# Designing a minibinder for a Bacteroidales multidrug efflux protein

The target is a multidrug efflux protein from Bacteroidales, or possibly one domain of it. The site is mostly beta strands and loops, and the binder is an 87-residue miniprotein. All structures and binding outcomes here are computed, and none has been measured.

Target sequence: MLHSGGAGNVIVPTEKAGALVIPQAATFEVQDKVFAYKVVDGKAQSAPVQVTRVNGGQEYIVESGLQPGDVIVAEGVGLLREGTEIKTINGE

Starting binder: SLVVMRLNSPVPLSSVLFRGLSPEEIERRAREFIREVLERLRREGYPVEKLKVRAFLEEEPDGTRLTVIPPEAGSENEREFAFAENN

Structure prediction before any mutation:
């Protein structure tokens, strides 16, 4: 009965005016918690994130932990640890 | 080497969870939902005739979720090559 309701088959539409979407490769897990590396003052800084999977798990919607304007490591996360210095080739 | 990415701007996102529907009914309702999202985006000033929204159906314990996201925009999240320096 719970999953066979006719007119109530759409449970809740959800609208987000602003969602951040990041690649799965930008994240890493420690003990079932998900993190990304932010670049703060030229250094890797881990940040816990809450995410929802989309695109078959290739991308995440960021529910919390990152803000617009943040710079994160999108590829190469496995090369880093807390405080690793990061320099961009394109600079400015 | 690394790639870094600036999270320049968030994007509008619409989703809906379908429960207890056949695959055919989910497909029909998904098209209706996408149409409604496009109409709303048009009213909000998005050039929907030129954009390709992305739509994802994902299986969840509670049903099938459709998520509709505005088109991928290279200018929204800018990427740069980078490298790690001595640790």
């Amino acid at each position: 009965m719970l999953h066979s309701g006719g007119a109530g088959n759409v449970i809740v539409p959800t609208e987000k005016a602003g969602a951040l979407v990041i690649p799965q490769a930008a994240t890493f897990e420690v003990q079932d918690k998900v993190f990304a590396y932010k670049v703060v003052d030229g250094k890797a800084q881990s940040a816990p994130v809450q995410v929802t999977r989309v695109n078959g798990g290739q991308e995440y919607i960021v529910e919390s932990g990152l803000q617009p304007g943040d710079v994160i490591v999108a590829e190469g996360v496995g090369l880093l640890r807390e405080g690793t210095e990061i320099k961009t080739i394109n600079g400015e | 080497s690394l790639v870094v990415m600036r999270l320049n701007s968030p994007v509008p996102l619409s989703s809906v969870l379908f429960r207890g529907l056949s695959p055919e009914e989910i497909e029909r309702r998904a098209r209706e939902f996408i149409r409604e999202v496009l109409e709303r985006l048009r009213r909000e000033g998005y050039p929907v005739e030129k954009l390709k929204v992305r739509a994802f159906l994902e299986e969840e314990p509670d049903g099938t979720r459709l998520t509709v996201i505005p088109p991928e925009a290279g200018s929204e999240n800018e990427r740069e090559f980078a490298f790690a320096e001595n640790n």

Each mutant is built on, and compared with, the best design so far: the incumbent. Residues belong to the binder unless labelled as the target's.

1. As a result of S1P+E58I, predicted affinity decreases sharply. S1 only grazes the target, while E58, in the third strand, rests on target V54 and hydrogen-bonds to the backbone of target N55 and G56. Isoleucine's side chain cannot make such bonds, a plausible cost, though the mutant has no reliable pose to check.

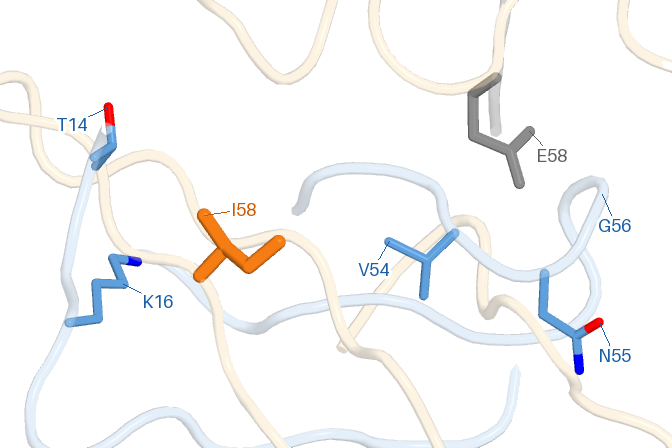
E58I, overlaid on the earlier design's pose near target V54, N55 and G56, with the old side chain gray, the new one orange and target residues blue. Here and below, any dashes link polar atoms that lie close in one sampled model; the text counts only contacts that most of the models share.

2. In the E58L+F81Y variant, the binder's modelled hold on the target is weaker. F81 pairs with target I89 through its backbone, which tyrosine could also do, whereas leucine removes the polar tip of E58. That suggests position 58 is responsible, but the pose is again uncertain and neither change is tested alone.

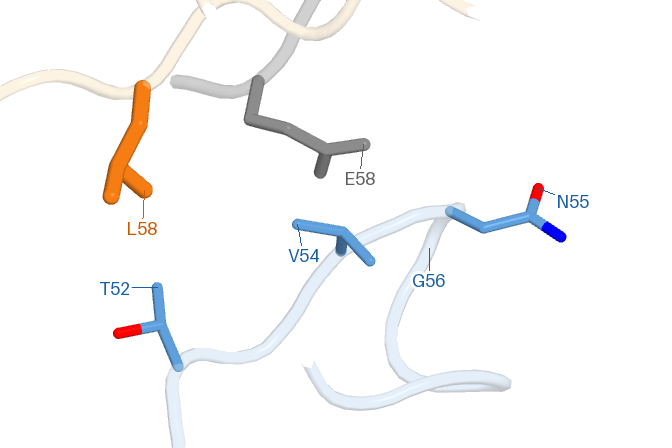
E58L beside target T52, V54, N55 and G56.

3. Carrying R40M+R79D, the binder is predicted to attach much less firmly. Methionine cannot keep the salt bridge from R40, in the helix, to target E15, and aspartate puts a negative charge where R79 skims target E75. Both may suit this acidic surface poorly, though no dependable pose emerges.

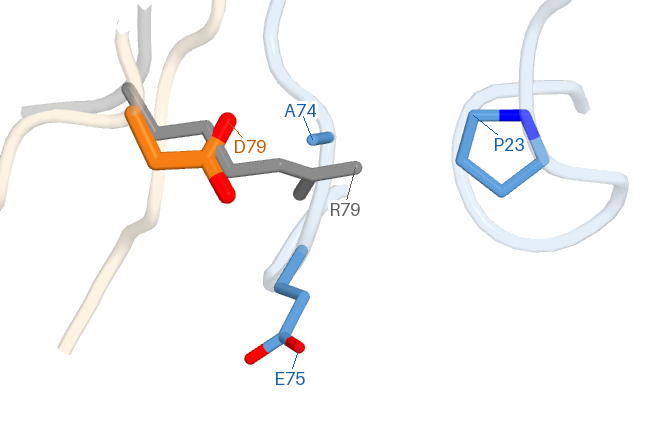
R79D near target P23, A74 and E75.

4. With N8T+R54H, computed affinity decreases. N8 only brushes target P68, but R54, in the third strand, forms a salt bridge with target E59. Histidine is shorter and usually neutral, so it probably cannot stand in. The mutant's placement is too uncertain to confirm this.

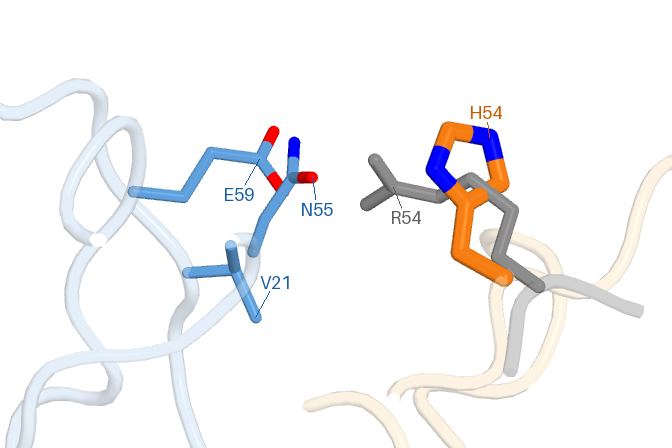
R54H with target V21, N55 and E59.

5. In the P12D+T67A variant, the predicted hold is weaker. Position 12, in the second strand, touches the target only lightly either way. Alanine in the fourth strand gives up T67's packing on target V54, and E58 loses its hydrogen bonds nearby. Loosening of that patch may outweigh a new salt bridge from R79 to target E75.

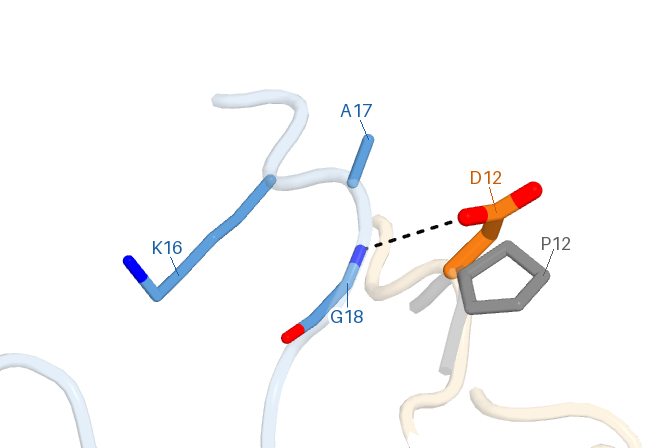
P12D alongside target K16, A17 and G18.

6. Carrying P12F+N77Y, the binder is expected to attach about as firmly as before. Neither aromatic ring finds a surface to settle on: F12 skims target E15 to A17, and Y77 has no lasting contact. Small gains and losses elsewhere seem to cancel, and the starting design remains the incumbent.

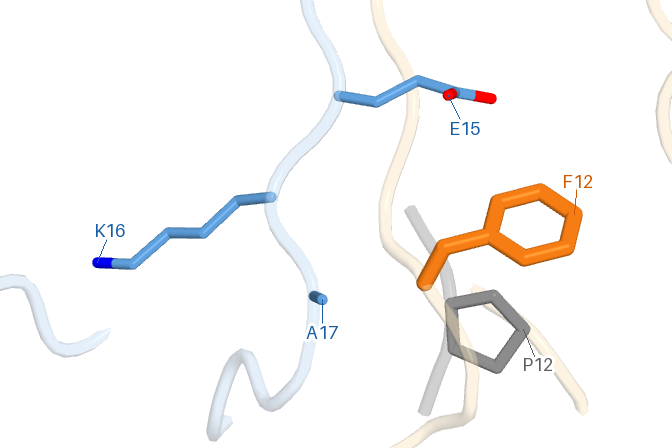
P12F next to target E15, K16 and A17.

7. As a result of S15I+F83R, predicted affinity increases, making this the new incumbent. I15 keeps its backbone bond to target T14 and adds packing on target K16. Branched isoleucine suits a strand and can lie against lysine's hydrocarbon stem. R83 keeps its backbone bond to target K87 but loses the ring's packing on target I89, while R65 gains a bond to the backbone of target R53. Either change could be behind the gain.

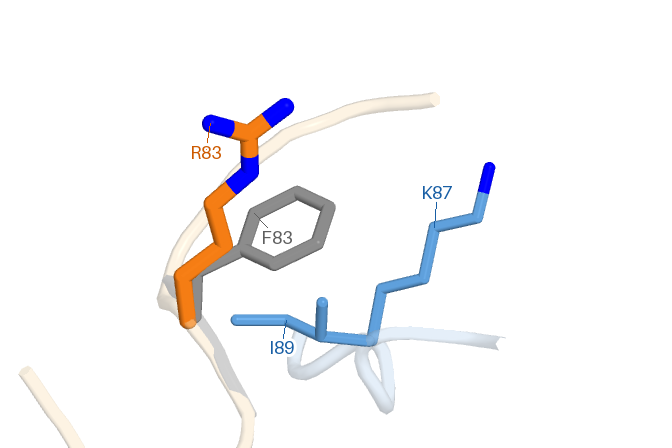
F83R near target K87 and I89.

8. In the V16W+F56S variant, the modelled hold is weaker. V16 nestles against target I11 and P13, whereas tryptophan makes only glancing contact, perhaps being too bulky. Serine trades F56's packing on target V54 and N55 for a hydrogen bond to the latter's backbone. Both positions lose nonpolar contact, the likely cost.

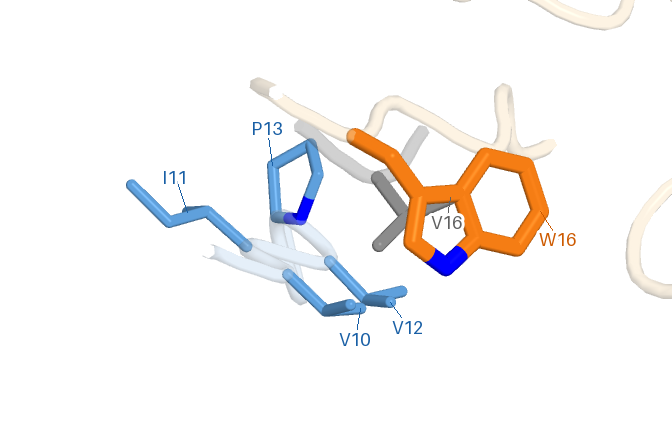
V16W beside target V10, I11, V12 and P13.

9. Carrying L2W+V4I, the binder is predicted to attach less firmly. In the first strand, L2 fits among target G76, L79, L80 and I86. Tryptophan adds a hydrogen bond to the backbone of target G76 but no longer meets target I86, suggesting a poorer fit. I4 covers target V71 and V73 just as valine does. Elsewhere, I15 slips off target K16.

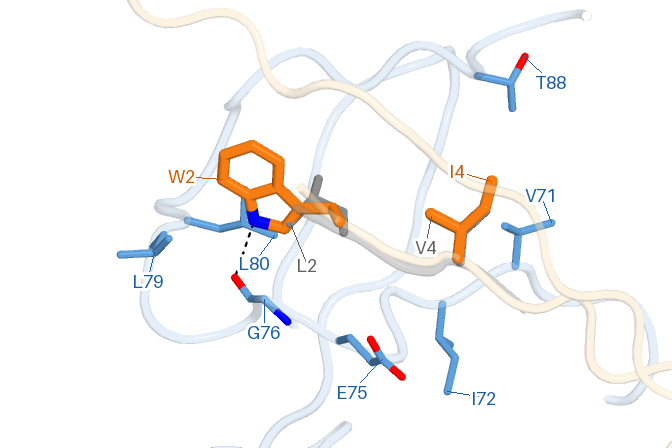
L2W and V4I among target V71, G76, L79 and L80.

10. With P12D+L13I, computed affinity increases, and both changes pass into the incumbent. D12 now packs on target A17 and hydrogen-bonds to the backbone of target G18, as does the backbone of V11. I13 keeps leucine's contacts with target K16, A19 and I61, but loses target V21. Replacing proline and adding a strand-favoring residue may improve pairing enough to offset D12's nearness to the like-charged target E15. P12D also appears in mutant 5, so any benefit seems to depend on context.

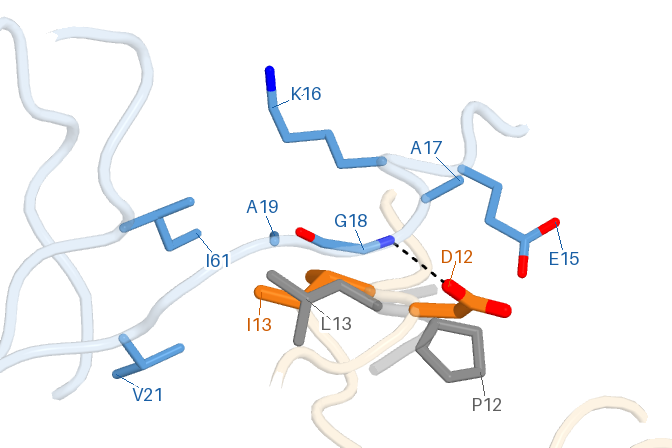
L13I and P12D with target E15, K16, A17, G18, A19 and I61.

11. In the R54I+N77Q variant, the predicted hold is much weaker. Position 77 just grazes target V21 before and after, but I54 loses the salt bridge to target E59 and finds no steady partner. Together with mutant 4, this points to a need for positive charge here.

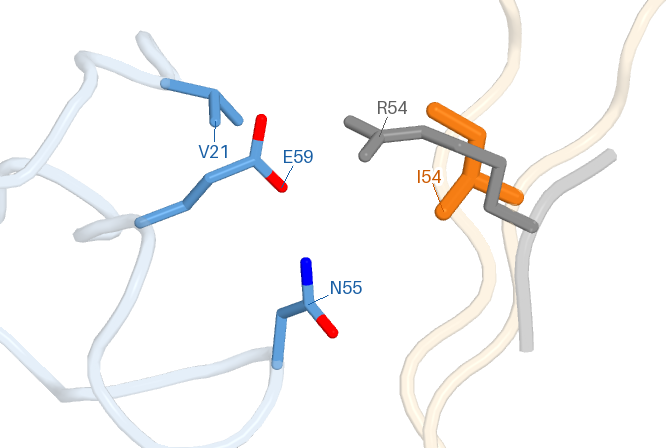
R54I near target V21, N55 and E59.

12. Carrying L17I+E58N, the binder is expected to attach less firmly. L17, in the second strand, packs on target I11, which isoleucine only brushes. N58 bonds to the backbone of target R53 instead of target N55 and G56. Polarity alone may not suffice at 58, with glutamate's reach or charge mattering too, though the lost packing could also explain the drop.

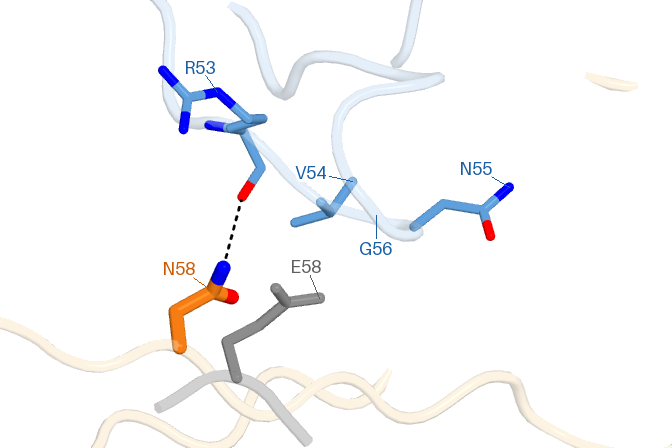
E58N beside target R53, V54, N55 and G56.

13. As a result of I69R+E85M, predicted affinity decreases steeply. I69 packs on target V54, a nonpolar spot ill suited to arginine. Binder E85 pairs backbones with target E85 and lies against target K87, so methionine removes a repulsion from the first but an attraction to the second. Without a trustworthy pose, the cause stays open.

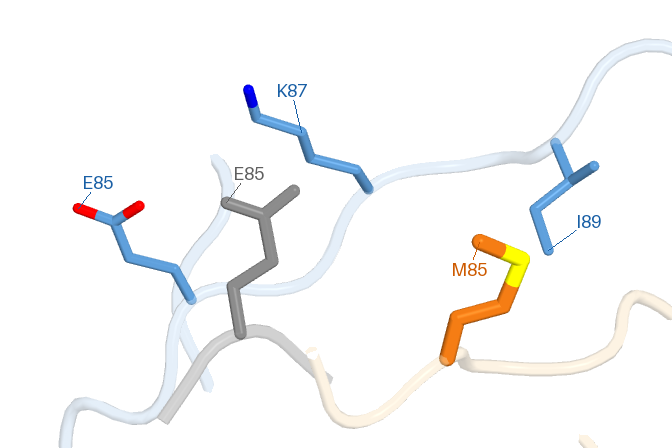
E85M, overlaid on the earlier design's pose, with target E85, K87 and I89.

14. In the S1L+R19K variant, the modelled hold is essentially unchanged, and the incumbent stays. L1 is as peripheral as serine. In the loop after the second strand, K19 swaps arginine's packing on target I11 for packing and a backbone bond with target V10, apparently an even trade.

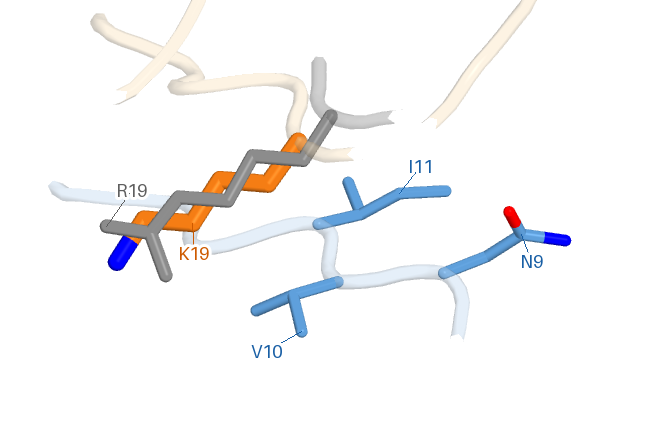
R19K near target N9, V10 and I11.

15. Carrying E36R+E44R, the binder is predicted to attach more firmly, and this becomes the incumbent. Neither helix glutamate has a steady target contact. R44 now forms a salt bridge with target E15, while R36 stays clear of the interface. The bridge is the likeliest explanation, though a more positive helix may also help at a distance.

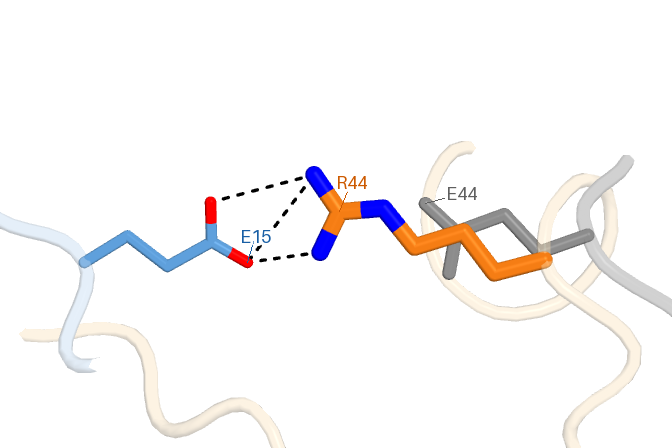
E44R and target E15.

16. With D12E+R19L, computed affinity decreases. The longer glutamate loses D12's hydrogen bond to target G18. Leucine packs on target V10 but lacks the backbone bond to it that R19 makes in the incumbent. R44's salt bridge to target E15 also disappears, so lost polar contacts are the probable cause.

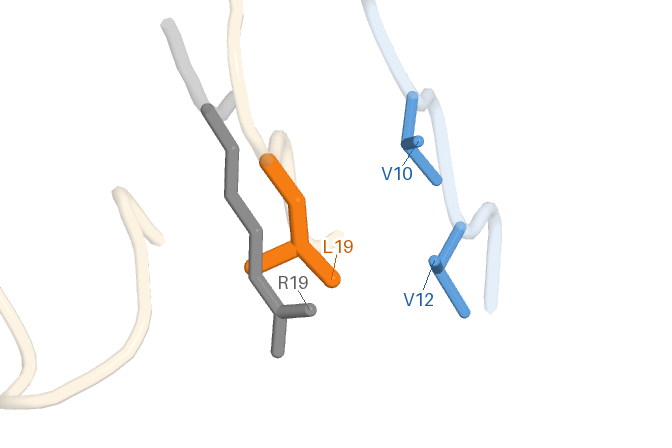
R19L beside target V10 and V12.

The best design overall is mutant 15, which carries P12D+L13I+S15I+E36R+E44R+F83R. It is predicted to bind far better than the start, with a confidently modelled interface.

Final binder: SLVVMRLNSPVDISIVLFRGLSPEEIERRAREFIRRVLERLRRRGYPVEKLKVRAFLEEEPDGTRLTVIPPEAGSENEREFARAENN

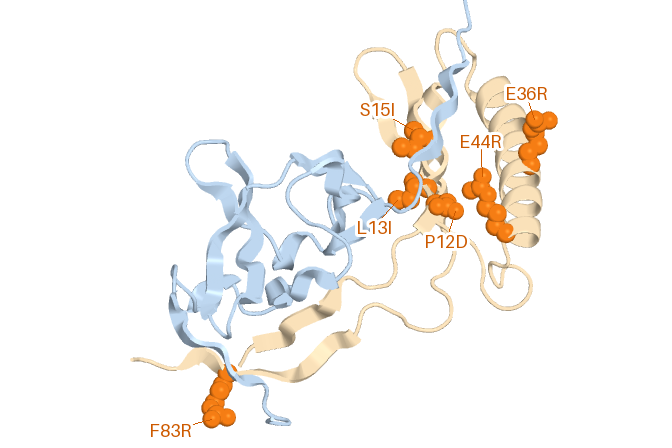
The whole final complex, with the target pale blue, the binder pale orange and side chains that differ from the start as orange spheres.

So what does this target want? The predictions favor a binder that pairs backbones with it along the first, second and fifth strands, supported by snug nonpolar side chains. L2, V4, M5 and L7 cover the target surface around I72 and L80, I13 sits on target A19 and I61, I15 on target K16, and V16 on target I11 and P13. F56, T67 and I69 gather around target V54.

Among polar residues, the predictions favor arginine at 54 for target E59, arginine at 44 for target E15, glutamate at 58 for the backbone at target N55, and, beside I13, aspartate at 12 for target G18. Position 19 appears to accept arginine or lysine.

Since every change comes paired with another, individual causes remain inferences. Still, the predictions argue against tryptophan at 2 or 16, against stripping packing from target V54, and against replacing the charged residues at 54 and 58 with neutral ones.